# An antibody Fv against the loop surface of an acyl carrier protein

The binder covered a loop-rich, largely acidic surface on an acyl carrier protein from Bacillota. Carboxylates lay among aromatic and aliphatic side chains there, with short helical stretches alongside.

Target: MDLIFNKLKKILAEVIYADPEDITPETELAPDWGIDAISTAKLIIECENHFKITIHDEDVHTFKTLKNLADYIEEKKSVD

Starting heavy and light variable domains: VH: EVQLQQSGAELVKPGASVKLSCTASGFTSTGFFIHWVKQRPEKGLEWIGRINLSSGRTKYDPKFQDKATITADTSSNTAYLQLSSLTSEDTAVYYCAGGPFNILGYWGQGTTLTVSS VL: DIQMTQSPASLSASVGETVTITCRASGNIELALAWYQQKQGKSPQLLVYNAFILADGVPSRFSGSGSGTQYSLKINSLQPEDFGSYYCQHYSANLSTFGGGTKLEIK

This is the structural model for those sequences.
């Protein structure tokens, strides 16, 4: 879990031009908070490539926070 | 709706210090940042720095490192800009602006600071 | 430190014209650029962020473009309410700098 979150933090920081130290599990992944659709797509693609998983389009709306995405990735990796 | 309300105009003497405030309301998430921006008469915008309202972490433009101190009171969602050793070059309108991370989607009304002997 | 050069410093145009304002960064800022409009006596307002994303409520006649070190704001079919000052801002590398501004005046 800590390894997944640490990687997600770095990916998100690069995508939204943030300092990684300002990213927490509660960081929201929402367009009205400055994380637009293009940034979200980049985040998803980088996660699929790094973690070797498929993130289904219909599941993307469930990622309200970075923790939600981290939990999803953990679940996907343990199923495989 | 997010609103940024700034403190009133200030008239201060050279050599003094002043503390300006900016209160944010209407937001419900962590990760909201307050940025301070200086605008001298007939000049453009200058970024001073920012603070993370949740953590208190700051960043400054190097030009303001020794002039400005940004703090916050998380219980009241208020950010402060303290300016020290005031000179006539500090006479300006100071804006607070904010939003998630680096995007300045919300702006306060500005605070006029006049440094005069 | 990344420097921003905004041009032109002033621009005169007529209602109905299309104008373009340019910002150049001294290093690659990877789309970390926003545009702001400031009408005289008012606070700035966000127009575009991440180089090309329109902020909510901004008319579609505004558009941003660019990559790397060079970025532009385009205003199609200029309207009377579009006159004022425009600033770019980069936020790459966890620091921020505004461009010098462009004053857009009615011809």
């Amino acid at each position: 879990m800590d390894l997944i979150f640490n990687k997600l933090k770095k990916i998100l920081a690069e995508v939204i031009y943030a300092d990684p130290e300002d990213i927490t599990p509660e960081t929201e992944l929402a367009p009205d908070w400055g994380i637009d659709a293009i940034s979200t797509a980049k985040l998803i693609i980088e996660c699929e490539n790094h973690f070797k998983i498929t993130i289904h389009d219909e599941d993307v709306h469930t990622f309200k926070t970075l923790k939600n995405l981290a939990d999803y990735i953990e679940e996907k990796k343990s199923v495989d | 709706e997010v609103q940024l309300q700034q403190s009133g105009a200030e008239l201060v003497k050279p050599g003094a210090s002043v503390k300006l405030s900016c209160t944010a309301s209407g937001f419900t998430s962590t990760g909201f940042f307050i940025h301070w921006v200086k605008q001298r008469p007939e000049k453009g915008l200058e970024w001073i720095g920012r603070i993370n309202l949740s953590s208190g972490r700051t960043k400054y433009d190097p030009k303001f490192q020794d002039k400005a101190t940004i703090t916050a009171d998380t219980s009241s969602n208020t950010a402060y800009l303290q300016l020290s050793s005031l000179t006539s070059e500090d006479t300006a309108v100071y804006y607070c602006a904010g939003g998630p991370f680096n995007i300045l989607g919300y702006w306060g009304q500005g605070t006029t600071l006049t440094v005069s002997s | 430190d990344i420097q921003m050069t905004q041009s032109p410093a002033s621009l005169s145009a007529s209602v109905g014209e299309t104008v373009t304002i340019t910002c150049r960064a001294s290093g690659n800022i990877e789309l970390a650029l926003a545009w702001y409009q400031q009408k005289q006596g008012k606070s700035p307002q966000l127009l575009v962020y991440n180089a090309f994303i329109l902020a909510d409520g901004v008319p579609s006649r505004f558009s941003g473009s660019g990559s790397g070190t060079q970025y532009s704001l385009k205003i199609n079919s200029l309207q009377p309410e579009d006159f004022g000052s425009y600033y770019c801002q980069h936020y790459s590398a966890n620091l921020s700098t505004f461009g010098g501004g462009t004053k857009l005046e009615i011809k």

All structures were computed, and every outcome reflects a prediction, not a measured affinity. Numbering runs sequentially along each chain, not by an antibody scheme. Binder residues are marked heavy or light, and unmarked residues belong to the target.

At the start, the heavy chain faced target W33, D22 and a patch around I16, while the light chain met Y17 and D36. Both reached D19. Each variant was compared with the reference, the best design so far.

## The acidic patch around target D22

According to the structural model, heavy N52->K with light E30->V and Y49->L decreased binding. Heavy N52 had hydrogen-bonded to target D22, and the lysine bonded to its backbone without forming a salt bridge. Light V30 kept the backbone bond to Y17, but light L49 gave up the tyrosine's packing on D36 and only grazed G34. No single substitution could be blamed.

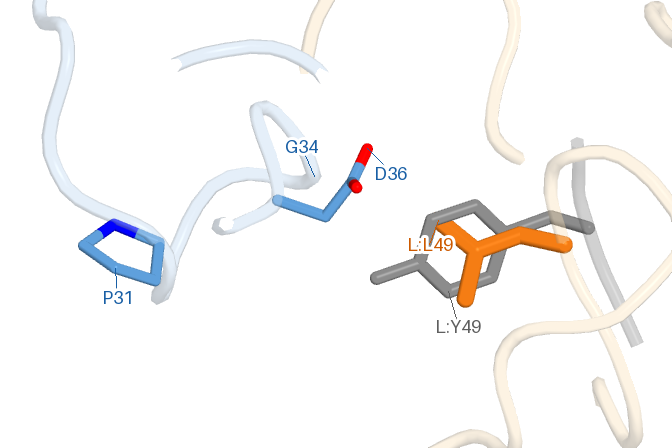
Light Y49->L near target P31, G34 and D36, with the old side chain gray, the new one orange and target residues blue. The close-ups each come from a single predicted structure, whose polar contacts are dashed; a bond that most other predictions lack is treated as absent in the text.

Binding under heavy R57->Y was predicted to be severely impaired. This CDR-H2 arginine had formed salt bridges with target D19 and D22 and packed against E21. The tyrosine variant could not be placed reliably, suggesting that the acidic cluster needed a positive charge here.

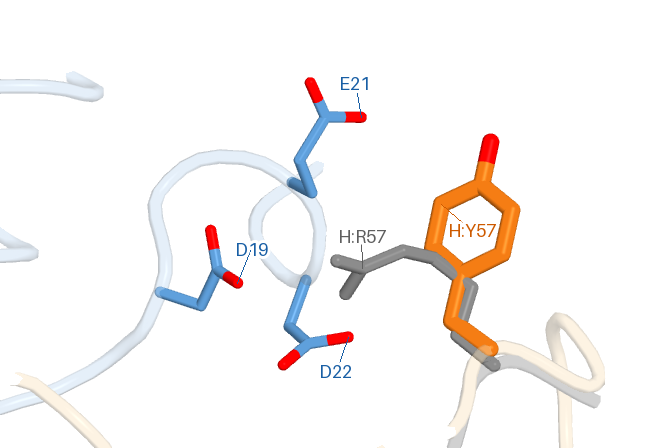
Heavy R57->Y with target D19, E21 and D22.

Relative to the reference, heavy R50->Y was expected to bind about the same. Its salt bridge to target D22 became a hydrogen bond, and heavy K59 gained a salt bridge to D19. This second CDR-H2 arginine appeared replaceable, but the reference was kept, as after every tie.

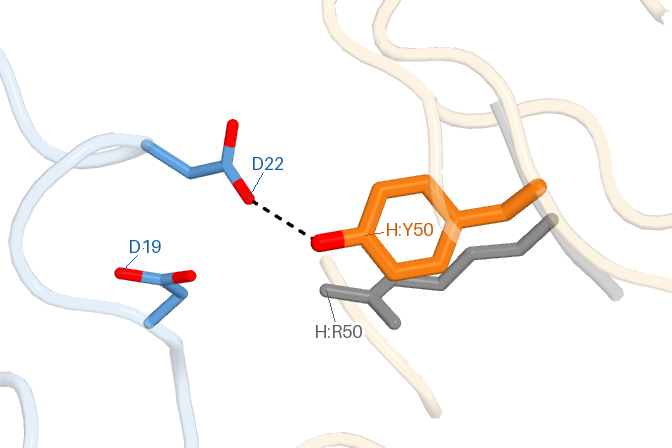
Heavy R50->Y with target D19 and D22.

## The loop around target W33

For the heavy I103->Q variant, computed binding was on par with the reference. The CDR-H3 isoleucine had packed on target G34. Glutamine kept that packing and added a hydrogen bond to its backbone, and heavy K59 again paired with D19. The new bond may only have repaid the cost of taking the amide out of water.

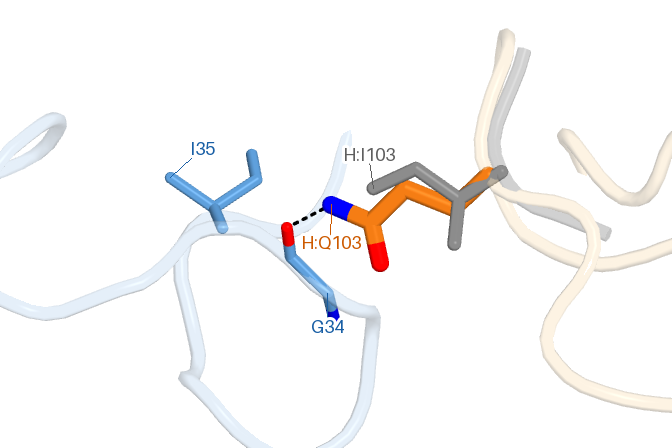
Heavy I103->Q with target G34 and I35.

The heavy T28->N variant's predicted engagement with the target remained steady. The CDR-H1 threonine had made no lasting contact, and asparagine merely brushed target E28 and W33. Heavy S29 left E28 and light Y49 left D36, at no evident cost.

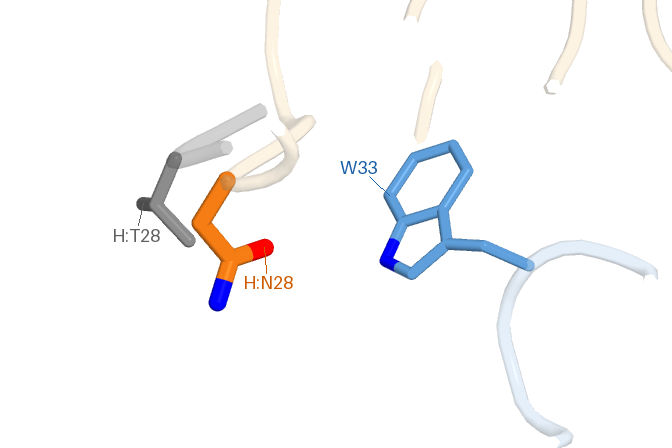
Heavy T28->N beside target W33.

## Target Y17 and the flanking contacts

When it came to light E30->G, A32->G and N94->S, modelled binding stayed about where it was. The glycines kept only faint contact with target Y17, replacing a backbone bond and packing, and the serine lost the asparagine's hold on D19. Light L31 took up packing and a backbone bond with Y17, and heavy K59 paired with D19, so neighbours may have compensated.

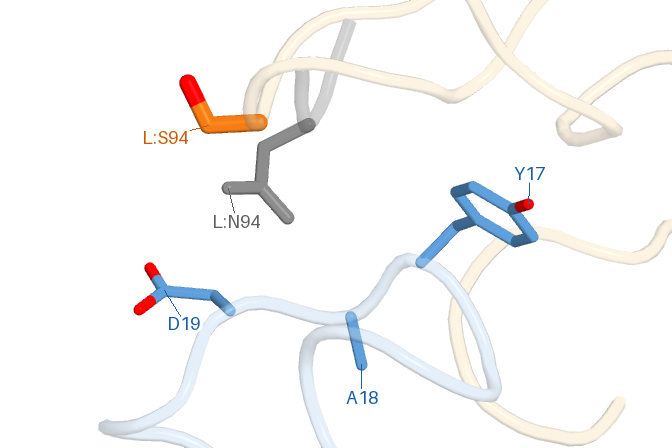
Light N94->S with target Y17, A18 and D19.

In the model, heavy F33->D sharply decreased binding. The CDR-H1 phenylalanine had packed against target D22, and the variant yielded no trustworthy complex. Removing the ring and setting one carboxylate beside another plausibly cost both packing and charge complementarity.

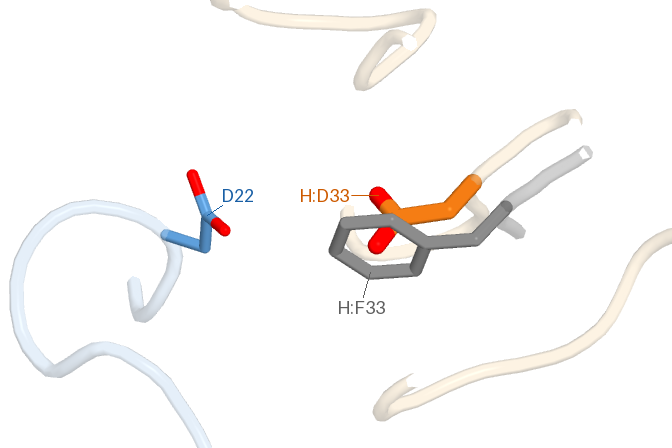
Heavy F33->D beside target D22.

Binding under heavy R50->L with light E30->L and Y91->E was predicted to be impaired. Heavy L50 offered nothing in place of the salt bridge to target D22. Light L30 and E91 hardly reached Y17, where there had been a backbone bond and aromatic packing, and light N94 released D19. Since the other two positions had tolerated change, light Y91 was a suspect, though it was not tested alone.

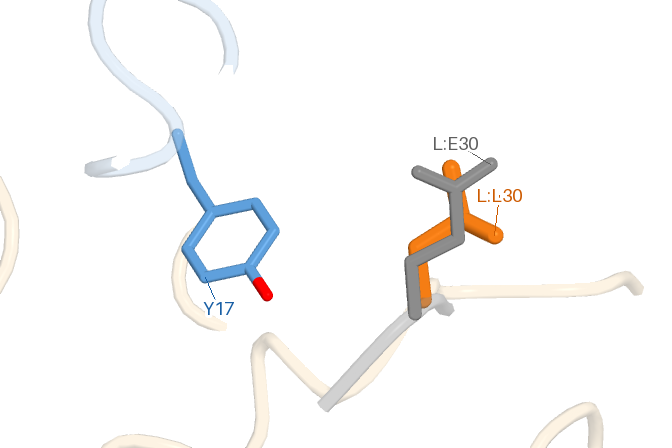
Light E30->L beside target Y17.

Compared with the reference, heavy S29->V and I103->T with light A32->V was predicted to bind worse. Heavy position 29 lost its packing on target E28 and W33, and heavy position 103 lost G34. Light V32 still packed on Y17, but light Y91 no longer did, and light N94 left D19. New contacts from light A93 and heavy K59 apparently fell short of replacing these.

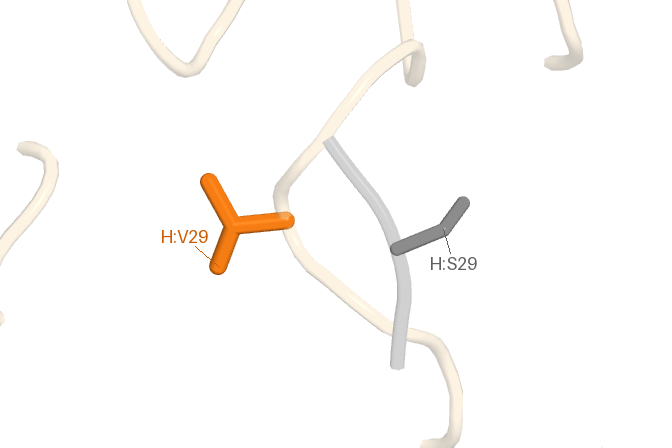
Heavy S29->V, with the earlier binder overlaid on the new pose and no target residue near enough to draw.

## CDR-H1, CDR-H3 and the surrounding loops

For the heavy G31->S variant, computed binding was stronger than that of the reference. The glycine had no steady partner, whereas serine packed on target W33, although heavy S29 lost its packing on E28. A small side chain may have filled space beside the indole or steadied CDR-H1. This variant became the reference.

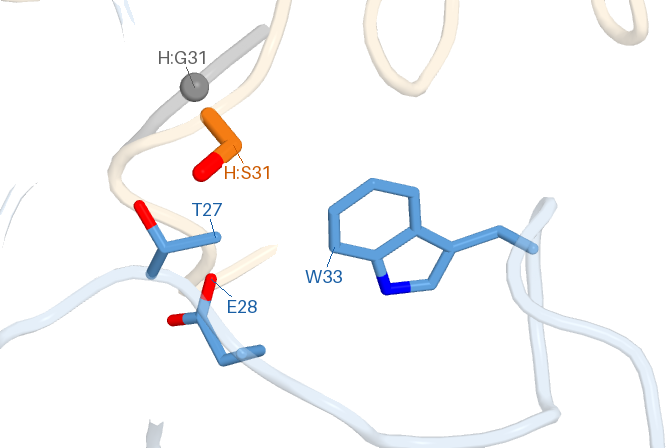
Heavy G31->S with target T27, E28 and W33.

The light N94->S variant's engagement was predicted to remain steady. Asparagine had packed on target D19 and hydrogen-bonded to its backbone, while serine only skimmed A18 and D19. These CDR-L3 contacts therefore seemed dispensable, and the substitution was not retained.

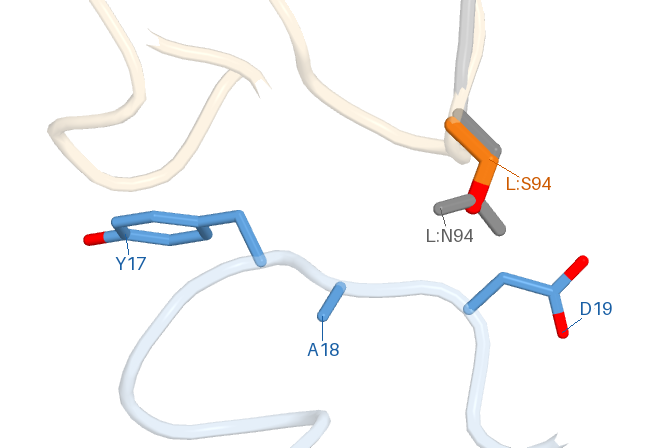
Light N94->S with target Y17, A18 and D19.

As for heavy P100->I, modelled binding got better. Proline had packed only on target W33, while isoleucine also reached G34 and I35. Heavy V2 gained packing on W33, heavy F101 reached I35 and heavy T30 hydrogen-bonded to E28, though light I53 left D36. The branched hydrophobic side chain seemed to seat CDR-H3 more fully against this loop, and it was carried forward.

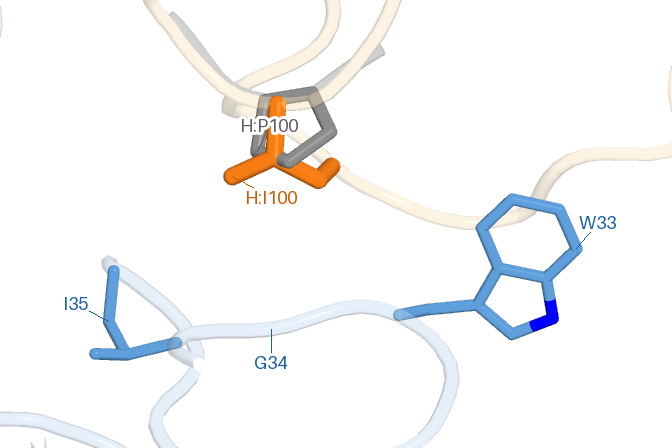
Heavy P100->I with target W33, G34 and I35.

According to the model, heavy G26->K and N52->S with light Y49->N greatly decreased binding. Heavy position 26 stayed marginal to target W33. The shorter heavy S52 lost the hydrogen bond to D22, and light N49 lost the packing on D36. Heavy F27 also left W33, and heavy T30 shifted from E28 to the E26 backbone. The losses were too widespread to assign to one substitution.

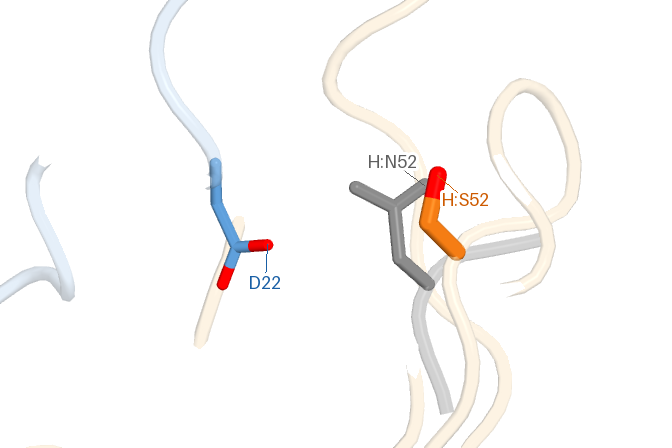
Heavy N52->S beside target D22.

## The surface from target I16 to I35

Binding under heavy N102->P with light N50->Y and Y91->H was predicted to be severely impaired. Heavy N102 had hydrogen-bonded to the target Y17 backbone, light Y91 had packed on Y17, and light N50 had lightly touched Y17, D36 and S39. No dependable pose emerged. Proline cannot donate a hydrogen bond and may have distorted CDR-H3, but the light substitutions could also have contributed.

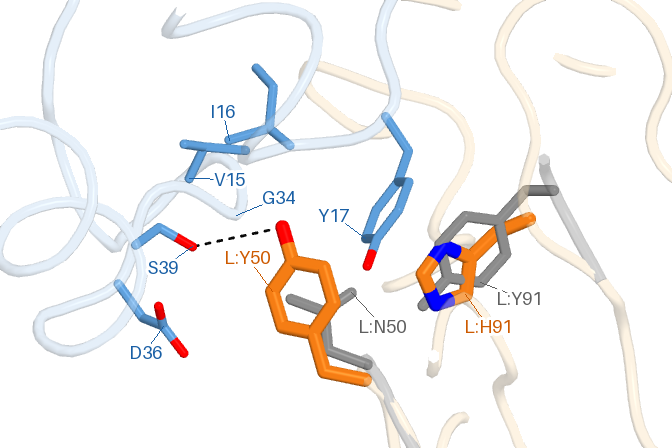
Light N50->Y and Y91->H with target V15, I16, Y17, G34, D36 and S39.

Relative to the reference, the variant with light L31->F, A32->G and L95->S was predicted to bind better. Light position 31 still just grazed target Y17, position 32 lost its packing there, and position 95 remained without a steady contact, so direct contacts did not explain the gain. Light A93 formed a backbone-to-backbone bond with Y17 and packed on D19 in place of light N94, hinting at a resettled CDR-L3. Heavy R50 lost its salt bridge to D22. All three substitutions entered the reference.

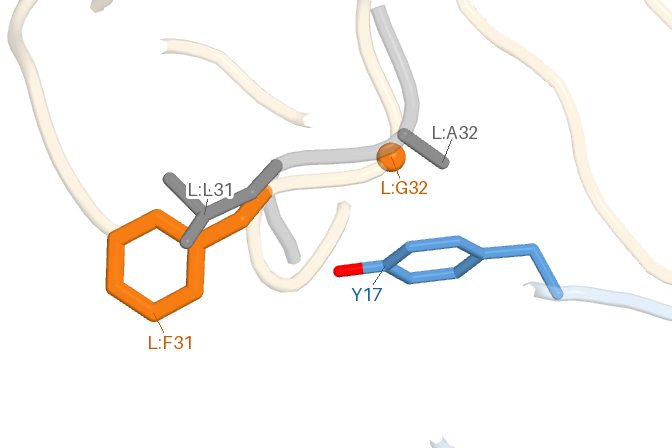
Light A32->G and L31->F beside target Y17.

For the variant with heavy S29->R, heavy I100->T and light F31->Y, computed binding was weaker than that of the reference. Heavy S29 had hydrogen-bonded to target E28 and the W33 backbone and packed on W33. Arginine instead formed salt bridges with E28 and D32, and light Y31 gained a backbone bond to Y17. However, heavy T100 lost the packing on G34 and I35, heavy F27 left W33, and heavy T30 left E28. The added polar contacts apparently could not replace the close fit.

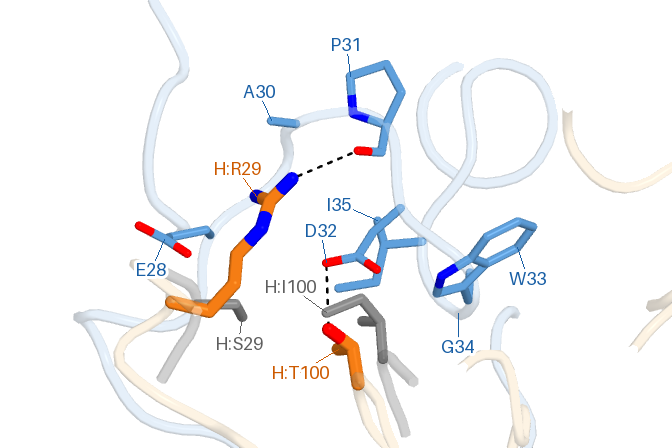
Heavy S29->R and I100->T with target E28, A30, P31, D32, W33, G34 and I35.

The heavy F101->L variant's predicted engagement faded sharply. The CDR-H3 phenylalanine had spanned target I16, A18, D22, I23, T27 and I35, whereas leucine reached only I16 and A18. Heavy V2 and F27 also lost W33, and heavy S29 lost its bond to E28. Hydrophobicity alone seemed insufficient, with the broad ring probably supporting the neighbouring contacts too.

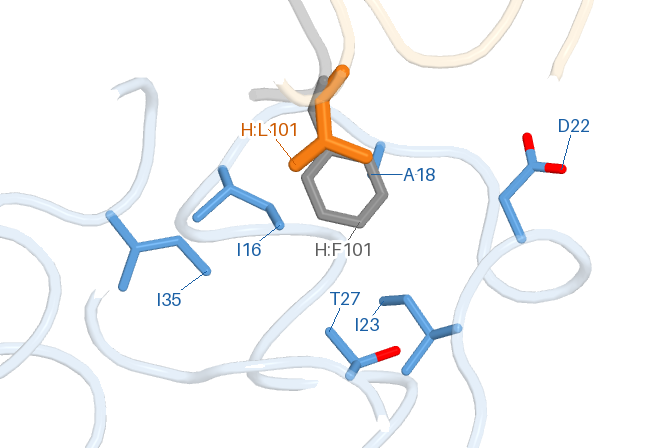
Heavy F101->L with target I16, A18, D22, I23, T27 and I35.

## The interface as a whole

The best design carried heavy G31->S and P100->I with light L31->F, A32->G and L95->S. It was predicted to bind far better than the start, with a confidently modelled interface.

Final sequences: VH: EVQLQQSGAELVKPGASVKLSCTASGFTSTSFFIHWVKQRPEKGLEWIGRINLSSGRTKYDPKFQDKATITADTSSNTAYLQLSSLTSEDTAVYYCAGGIFNILGYWGQGTTLTVSS VL: DIQMTQSPASLSASVGETVTITCRASGNIEFGLAWYQQKQGKSPQLLVYNAFILADGVPSRFSGSGSGTQYSLKINSLQPEDFGSYYCQHYSANSSTFGGGTKLEIK

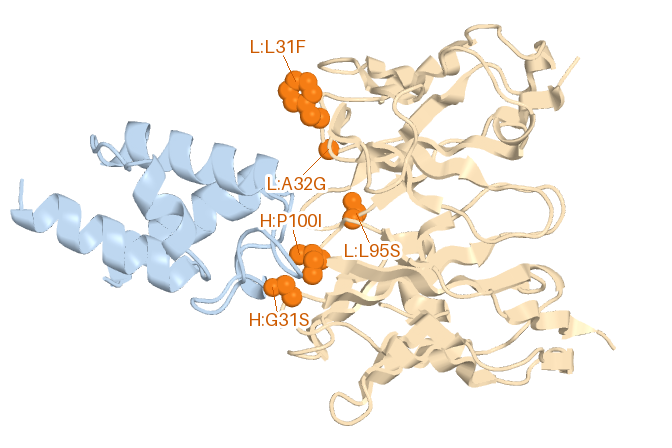
The final complex, with the target pale blue, the binder pale orange and side chains differing from the start as orange spheres.

The predictions favored a large aromatic at heavy 101 over the patch around target I16 and I23, and a branched hydrophobe at heavy 100 against G34 and I35. Toward the acidic D19 and D22, they favored arginine at heavy 57 and phenylalanine at heavy 33, accompanied by heavy N52 and K59. Serine was preferred to glycine at heavy 31, although its W33 contact did not persist in the final model.

Heavy V2, F27 and S29 covered target W33, and the small hydroxyl residues heavy S29 and T30 bonded to E28. Target Y17 took packing from light N50 and Y91 and hydrogen bonds from heavy N102 and light E30 and A93. Support for these residues came from modelled contacts and combined substitutions, so it was less direct.

Heavy 28, 50 and 103 and light 94 each tolerated a polar replacement. The predictions argued against an acid facing target D22, losing the charge at heavy 57, shrinking heavy F101 and, more tentatively, trading close packing around W33 for extra salt bridges.